The binder covers a largely helical surface of a DUF2267 domain-containing protein from Roseobacteraceae, where exposed aromatic and aliphatic side chains lie among charged ones. It is a 66-residue minibinder of two helices joined by a loop. All structures and binding outcomes here are computed rather than measured, and may be mistaken.

Target sequence: MSETGLENFDRTLHKTNDWLNDIGDAIGPDKQRQFHALRSVLWALRDRLMIEEAFHLASHLPTLVRGIFWEDYRPAGKPDVFRSREEFLQRVSGALEGAPPMDPEEAARAVFAAMDRHVSGGEMEQVIHLVPEEVRELFPQR

Starting binder: DDDDEEELLEEIDRILRRFRIVKRMDFDEDGDFEEQLERRVEVYEQLAEEIDEIFDEYLAEEEEEQ

Predicted complex (target, then binder):
């Protein structure tokens, strides 16, 4: 940690909490639910992408959220190729295992809405083009 | 081309295995979430930065060879 690390920690946590609060607008005030929704949806999305696509998506995320995005990534066997909305939501459900109960579609819509608010419109367009068409339905309409 | 990507994936995997060993990733559901997140900030940021550095190096090498 650098000598200025305390101020950087507060700013980094503030950005992450802004994402969590936006997710909470859809799924309620419980921070653990908000965090598990964020992580699980990002992991399901990450695992669907080629490594260069995953890096491109990650480049739009705040640093702390990028660390969450890469946590527990296992490159072997990726991408986990699927096209259907149901298959995507199954991956979200799998990543939510052990967390407080949560509807995977509700989690996905909440996280994608938060992404839409924090990522610029041009960058968000790039993210949406990386996912299968049926998964795009879970993103806010523009 | 394929060899370069394989090397990239191996380097990423090596970093991720190190982070799995050093850091316990489970949050205690009965504990204070914000306090637990604060203790993990350095690890998450270091992970992101190390991945970024490896990938930036990979892209720079691709441009020189292409």
């Amino acid at each position: 940690m650098s000598e200025t690390g305390l101020e950087n920690f507060d700013r980094t946590l503030h950005k992450t909490n802004d994402w969590l609060n936006d997710i909470g607008d859809a799924i309620g005030p419980d921070k653990q639910r908000q965090f598990h929704a964020l992580r699980s949806v990002l992991w399901a999305l990450r695992d669907r992408l080629m490594i260069e696509e995953a890096f491109h998506l990650a480049s739009h995320l705040p640093t702390l959220v990028r660390g969450i995005f890469w946590e527990d990534y296992r490159p072997a066997g990726k991408p986990d190729v699927f096209r259907s909305r149901e298959e995507f939501l199954q991956r979200v459900s799998g990543a939510l295992e052990g967390a407080p109960p949560m509807d995977p579609e509700e989690a996905a819509r909440a996280v994608f809405a938060a992404m839409d608010r924090h990522v610029s419109g041009g960058e968000m367009e790039q993210v949406i083009h990386l996912v299968p068409e049926e998964v795009r339905e879970l993103f806010p309409q523009r | 081309d394929d060899d370069d990507e394989e090397e990239l994936l191996e380097e990423i995997d090596r970093i991720l295995r190190r982070f799995r060993i050093v850091k316990r990733m489970d949050f205690d559901e009965d504990g204070d979430f914000e306090e637990q997140l604060e203790r993990r900030v350095e690890v998450y940021e270091q992970l992101a930065e190390e991945i970024d550095e490896i990938f930036d190096e990979y892209l720079a090498e691709e441009e020189e060879e292409q």

The binder's first helix lies against target Ile51, Tyr73 and Pro75, and its loop reaches target Phe35. Its second helix runs from target Leu20 and Leu13, past Leu64, Arg66, Trp70 and Glu71, to Glu52 and Phe55. Each variant is made from, and compared with, the best design so far, called the parent.

The first variant is F27W/I54V. Binder Phe27, in the loop, rests on target Phe35, while binder Ile54, in the second helix, has no lasting contact with the target. The variant outperforms the starting design in silico and becomes the parent. Trp27 keeps the same partner, Val54 stays free, and binder Glu29 gains a hydrogen bond to target His36. The larger ring may settle the loop, although neither edit is tested alone.

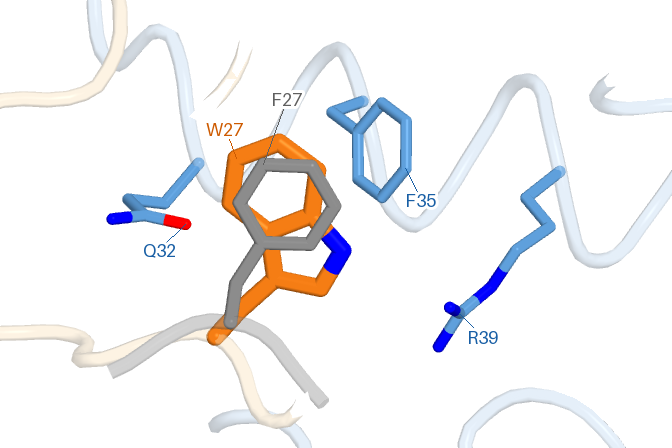
F27W beside target Gln32, Phe35 and Arg39, with the old side chain gray, the new one orange and target residues blue. Dashes in these pictures mark polar contacts in a single prediction; some don't hold up in repeat predictions, and the text doesn't count them.

In R24Y/E34D, the binder gives up loop Arg24, which grazes target Glu71, and second-helix Glu34, which hydrogen-bonds to target Asn17. Predicted binding is essentially unchanged, and the parent stays. Tyr24 finds no steady partner, the shorter Asp34 only brushes target Asn17, and binder Leu47 loses target Glu71. These contacts appear to contribute little.

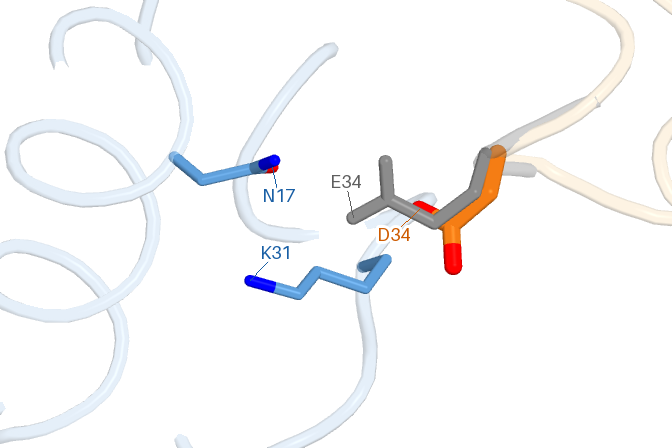
E34D with target Asn17 and Lys31.

F33W/L47S alters the binder's second helix, where Phe33 nestles among target Leu20, Lys31, Gln32 and Phe35, and binder Leu47 lies against target Trp70 and Glu71. The variant is predicted to bind far more weakly and is dropped. It cannot be placed reliably on the target. Tryptophan may crowd its site and serine may remove useful nonpolar surface, but the effects cannot be separated.

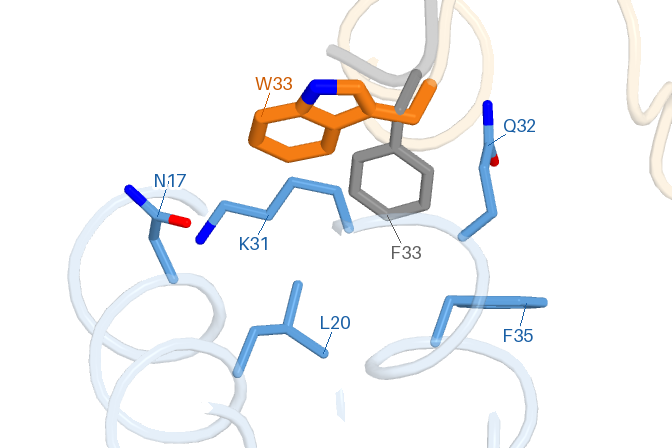
F33W among target Asn17, Leu20, Lys31, Gln32 and Phe35.

L47N changes only the binder leucine that covers target Trp70 and Glu71. It underperforms the parent by a wide margin in silico. No dependable binding arrangement emerges, so the new contacts are unknown. A plausible cause is the cost of shielding a polar amide from water beside the target's indole ring.

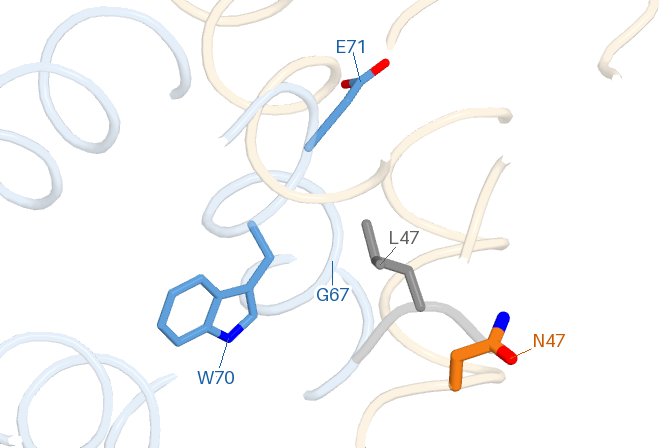
L47N laid onto the parent's pose, with target Gly67, Trp70 and Glu71.

One helical turn along, I51M replaces binder Ile51, which also touches target Trp70. This variant is predicted to bind more tightly and is carried forward. Met51 reaches both Trp70 and Phe55 of the target, and binder Ile12 picks up target Phe55 and Tyr73, though contacts elsewhere with target Thr12 and Ile51 lapse. The longer, unbranched side chain probably fits across the two aromatic rings more readily than isoleucine.

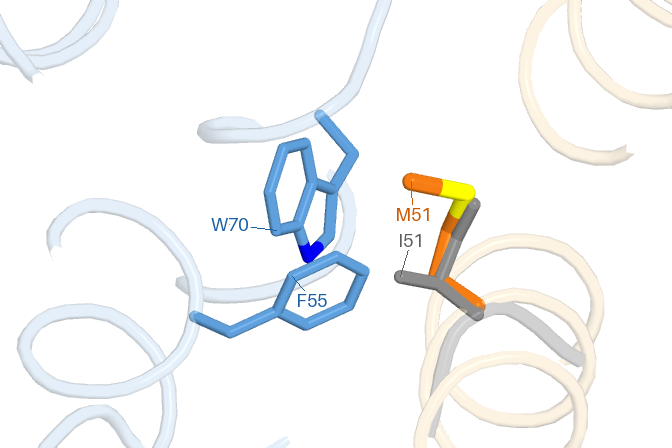
I51M with target Phe55 and Trp70.

V41L/M51P edits that methionine along with binder Val41, which sits on target Phe9 and Leu13. Predicted binding falls sharply, so the parent is retained. The modelled complex is too uncertain to assign contacts. Proline lacks a backbone amide hydrogen and likely disrupts the second helix, though Leu41 may share responsibility.

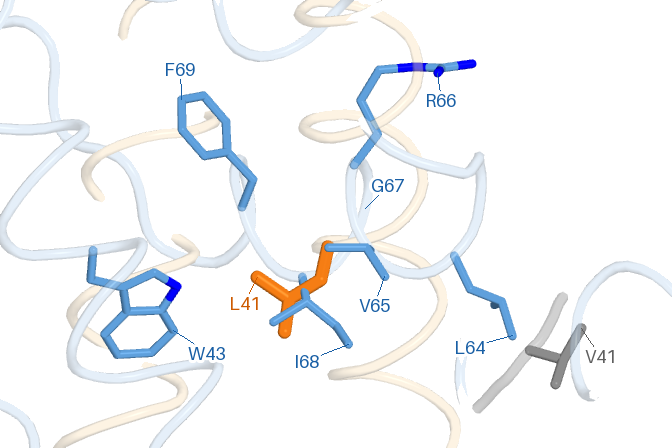
V41L laid onto the parent's pose, near target Trp43 and Leu64 through Phe69.

D13E/L37E makes an edit in each binder helix: Asp13 touches target Pro75, and Leu37 meets target Leu13. The pair underperforms in silico and is set aside. Binder Glu13 still reaches the proline, but Glu37 has no stable partner, and the binder shifts, losing loop contacts with target Gln32 and Phe35. A charge facing the target's leucine is the likelier cause.

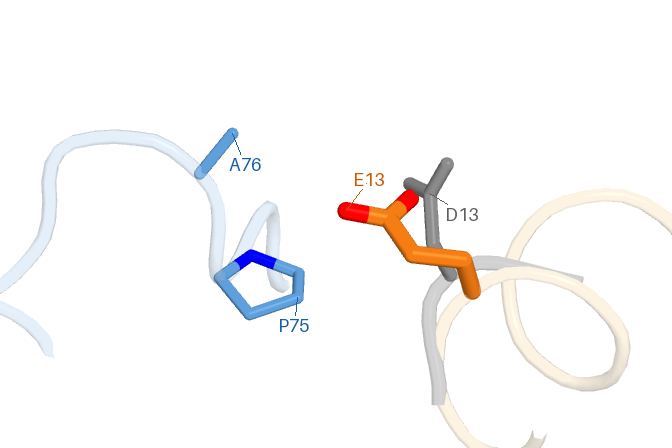
D13E next to target Pro75 and Ala76.

E29P/L47T replaces binder Glu29, which hydrogen-bonds to target His36 and touches Pro100, and binder Leu47, the neighbor of target Trp70 and Glu71. The variant is level with the parent in silico and is not adopted. Pro29 and Thr47 only skim target Gln32 and Trp70, respectively, while binder Phe19, Trp27 and Ala48 gain contacts that may compensate. Leucine is thus not indispensable at position 47, perhaps because threonine, unlike asparagine, still offers a methyl group.

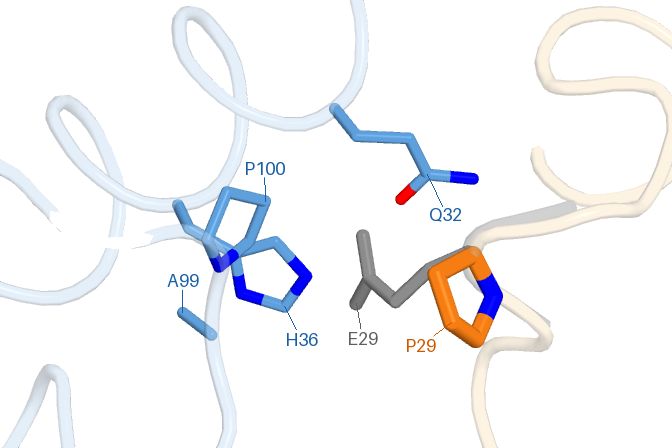
E29P with target Gln32, His36, Ala99 and Pro100.

E29S/A48G changes the same loop glutamate and binder Ala48, which lies against target Arg66. Much weaker binding is predicted. Ser29 hardly reaches target Gln32, Gly48 makes no steady contact, and binder Val41 loses target Leu13. Since Glu29 is expendable in the preceding variant, suspicion falls on glycine, which removes a packing methyl group and tends to loosen helices.

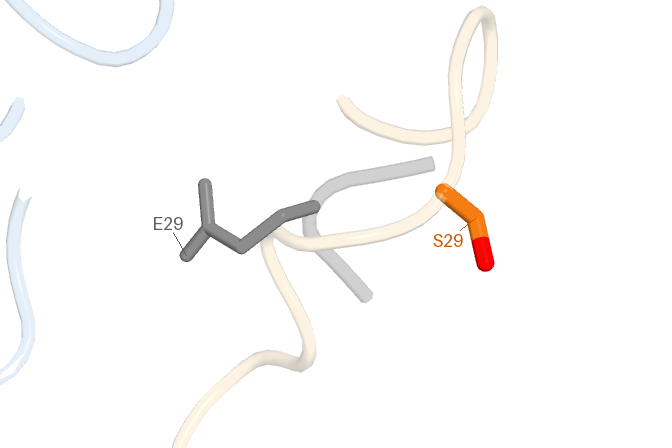
E29S with the parent laid onto the variant's pose and no target residue near enough to draw.

L47K/A48G edits adjacent binder residues that together cover target Arg66, Trp70 and Glu71. In silico, it greatly underperforms the parent. Its position on the target is unresolved. The result fits a cost for Gly48, but a charged lysine beside the target's tryptophan could also be unfavorable.

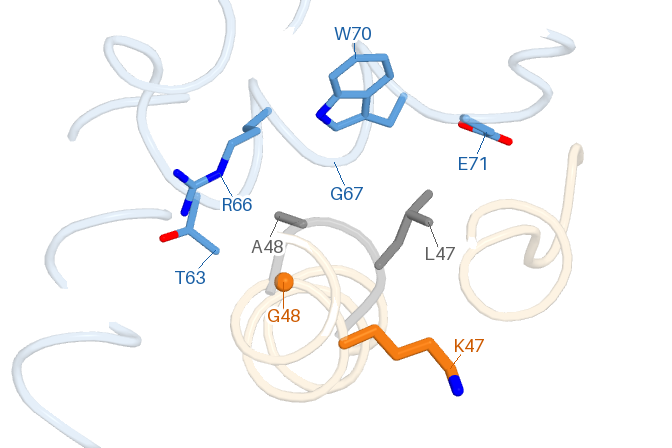
L47K/A48G with target Thr63, Arg66, Gly67, Trp70 and Glu71.

E29Y/Y44F replaces the binder's partner for target His36 and its second-helix Tyr44, which lies over target Leu64, Gly67 and Ile68 and hydrogen-bonds to Glu71. The variant is predicted to bind much more weakly. The binder moves, leaving Tyr29 unengaged and Phe44 touching only target Gly67. The lost hydroxyl may have held the ring in register, although the loop edit could also contribute.

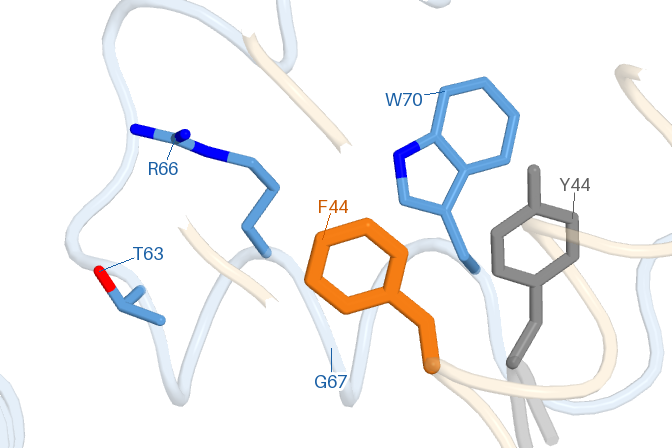
Y44F with the parent laid onto the variant's pose, near target Thr63, Arg66, Gly67 and Trp70.

F33N/V41F exchanges the binder ring lodged by target Leu20 and Phe35 for an amide, and enlarges the valine facing target Phe9 and Leu13. It underperforms in silico and is not kept. Phe41 retains those partners and adds target Leu64, but Asn33 disengages, and the loop loses target Gln32, Phe35 and His36. This suggests that binder Phe33 anchors the neighboring loop.

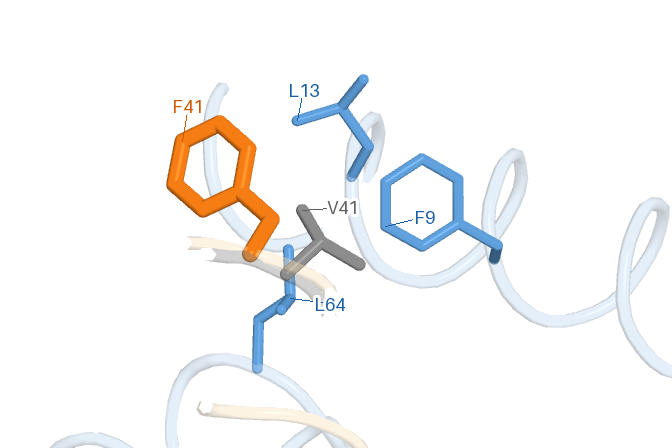
V41F with target Phe9, Leu13 and Leu64.

Late in the binder's second helix, D52G/Y58L replaces Asp52, which forms a salt bridge with target Arg66, and Tyr58, which hydrogen-bonds to target Glu52. The prediction is for weaker binding than the parent's. Both polar interactions disappear, although Leu58 still touches the glutamate. Their loss, the flexibility of glycine, or both could account for the decline.

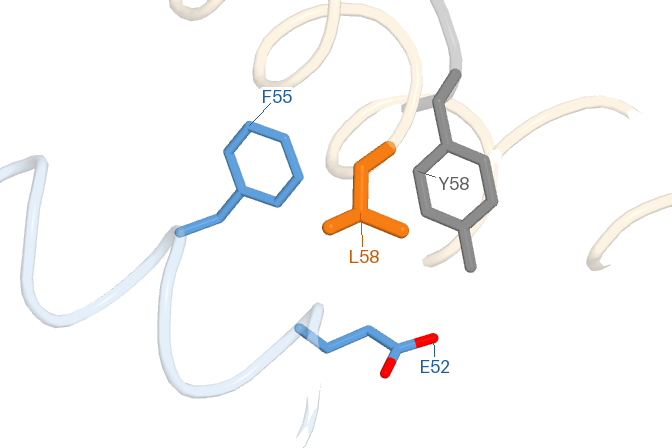
Y58L beside target Glu52 and Phe55.

I12V/L16K falls in the first helix, where binder Ile12 contacts target Ile51, Phe55 and Tyr73, and binder Leu16 leans on the same tyrosine. This variant is predicted to bind more weakly. Val12 keeps its partners and adds target Pro75, whereas Lys16 leaves target Tyr73 for Arg74. Trading nonpolar packing for a positive charge near arginine is a likely cost, though the edits are not separated.

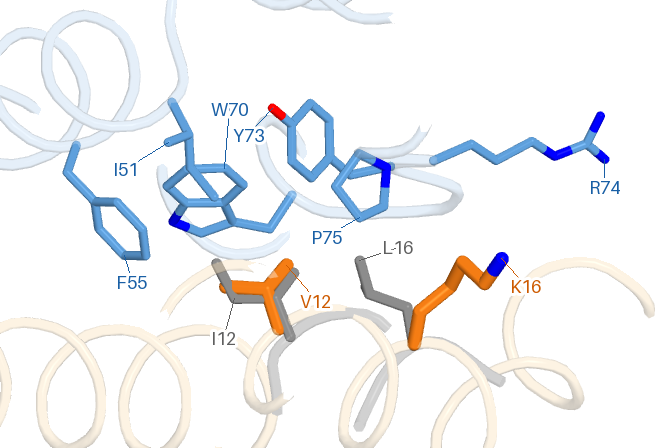
I12V/L16K with target Ile51, Phe55, Trp70, Tyr73, Arg74 and Pro75.

D13L puts a nonpolar side chain where binder Asp13 meets target Pro75. The computed result is a near tie, and the parent stands. The new leucine keeps that contact and binder Leu16 joins it, but binder Glu5, Leu8 and Leu9 all part from target Ile51. The gains and losses may cancel.

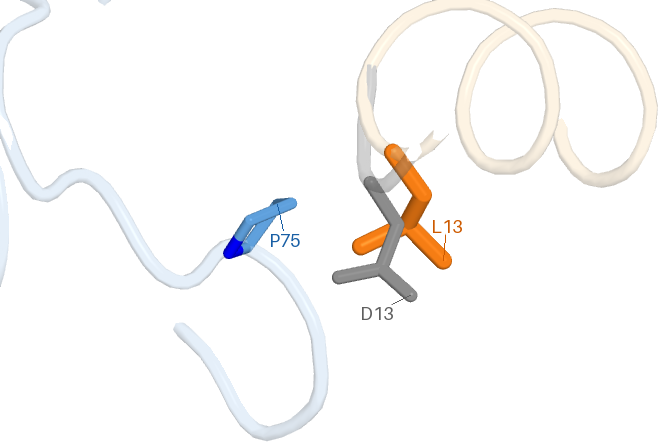
D13L against target Pro75.

Y58H swaps the binder tyrosine that both touches and hydrogen-bonds to target Glu52. Predicted binding hardly moves, and the edit is not taken up. His58 preserves the hydrogen bond without the packing, suggesting that a smaller polar ring is sufficient here.

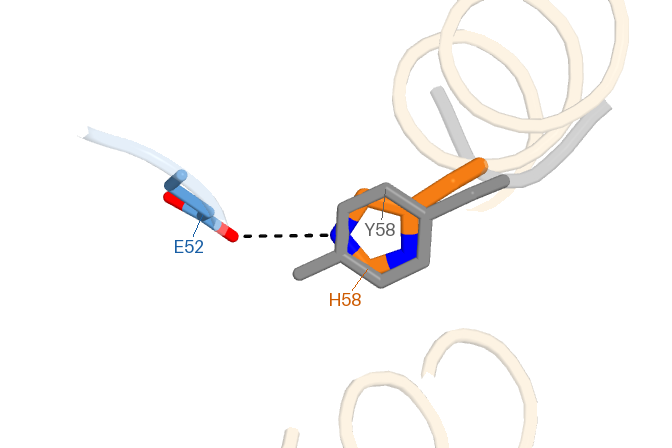
Y58H with target Glu52.

R20W/Y44K replaces first-helix Arg20, which hydrogen-bonds to the backbone of target Tyr73 and lies close to the like-charged Arg74, and binder Tyr44, the ring between target Leu64 and Glu71. The variant underperforms the parent in silico. Trp20 makes no lasting contact. Lys44 touches target Leu64 and forms a salt bridge with Glu71, but leaves Gly67 and Ile68. The new charge pair apparently cannot offset the lost ring packing and backbone hydrogen bond together.

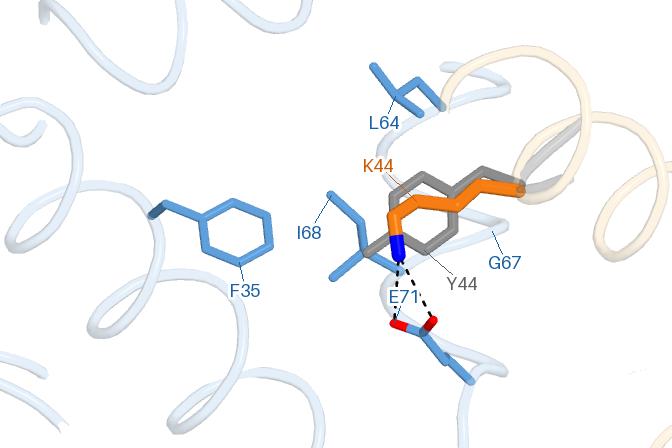
Y44K among target Phe35, Leu64, Gly67, Ile68 and Glu71.

V22E/F55Y changes binder Val22, a first-helix residue with no regular target partner, and binder Phe55, which rests against target Glu52 and Phe55. It is predicted to bind more tightly and becomes the parent. Glu22 remains off the interface, Tyr55 keeps the same neighbors, and a backbone hydrogen bond from binder Asp28 to target Gln32 is lost. The contacts do not explain the gain, and neither edit can be credited alone.

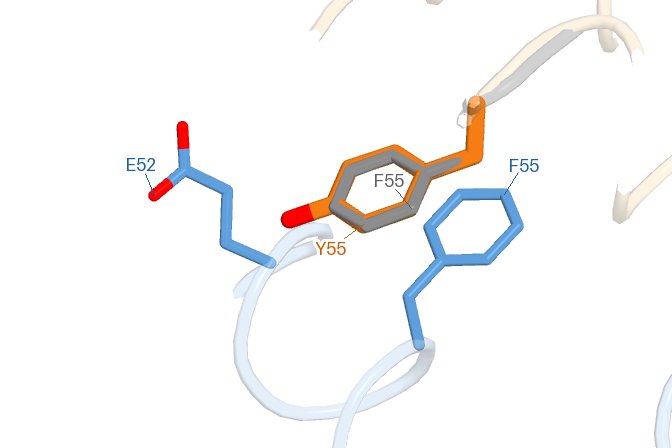
F55Y with target Glu52 and Phe55.

L16V shortens the first-helix leucine that leans on target Tyr73. The variant performs comparably to the new parent in silico and is not carried forward. Val16 holds the tyrosine and also meets target Asp72, while binder Leu9 gains target Pro75. Taken with the lysine variant, this suggests that nonpolar character matters more here than length.

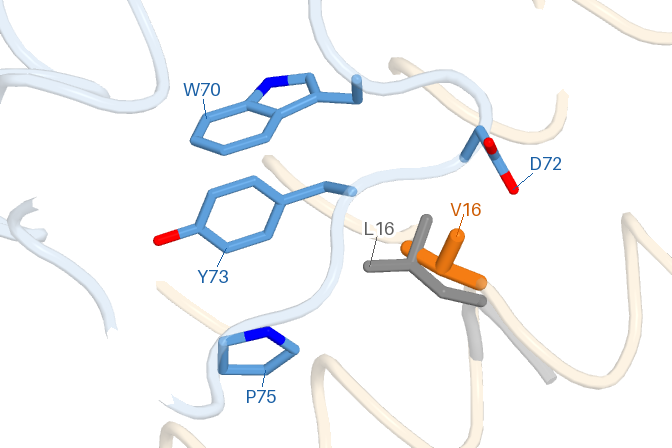
L16V with target Trp70, Asp72, Tyr73 and Pro75.

The best design overall carries V22E/F27W/I51M/I54V/F55Y. It far outperforms the starting binder in silico, and its interface is modelled with confidence.

Final binder: DDDDEEELLEEIDRILRRFRIEKRMDWDEDGDFEEQLERRVEVYEQLAEEMDEVYDEYLAEEEEEQ

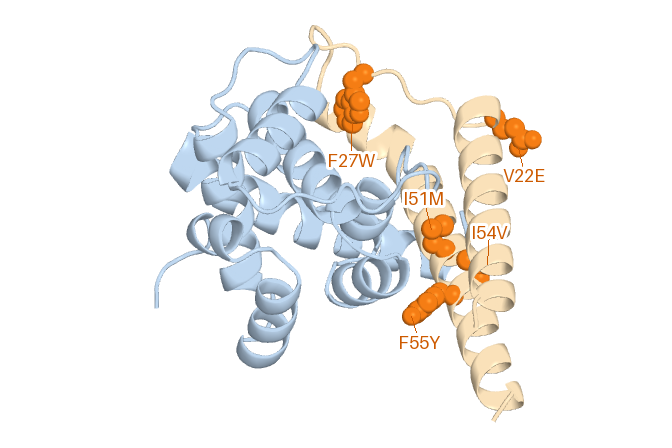
The final complex, with the target pale blue, the binder pale orange and side chains that differ from the start as orange spheres.

The predictions favor a binder whose second helix carries a mostly nonpolar stripe across this target. Binder Phe33 fills the site by target Leu20 and Phe35, binder Leu37 and Val41 cover the patch around target Leu13, and binder Tyr44 supplies both a ring for packing and a hydroxyl for target Glu71. Binder Leu47 and Ala48 sit against target Trp70 and Arg66. A flexible methionine at binder position 51, spanning target Phe55 and Trp70, is the only gain traced to a single edit. Around this stripe, the favored design has aliphatic side chains at positions 12 and 16, aromatic ones at 27 and 55, Arg20 at the backbone of target Tyr73, an acid at 52 for target Arg66, and a hydrogen-bond donor at 58 for target Glu52.

The predictions disfavor asparagine at binder position 47. On the less direct evidence of paired edits, they also argue against glycine or proline in the second helix, charges at 16 and 37, and replacing Phe33 or Tyr44. Binder positions 13, 24 and 34 appear more tolerant of change.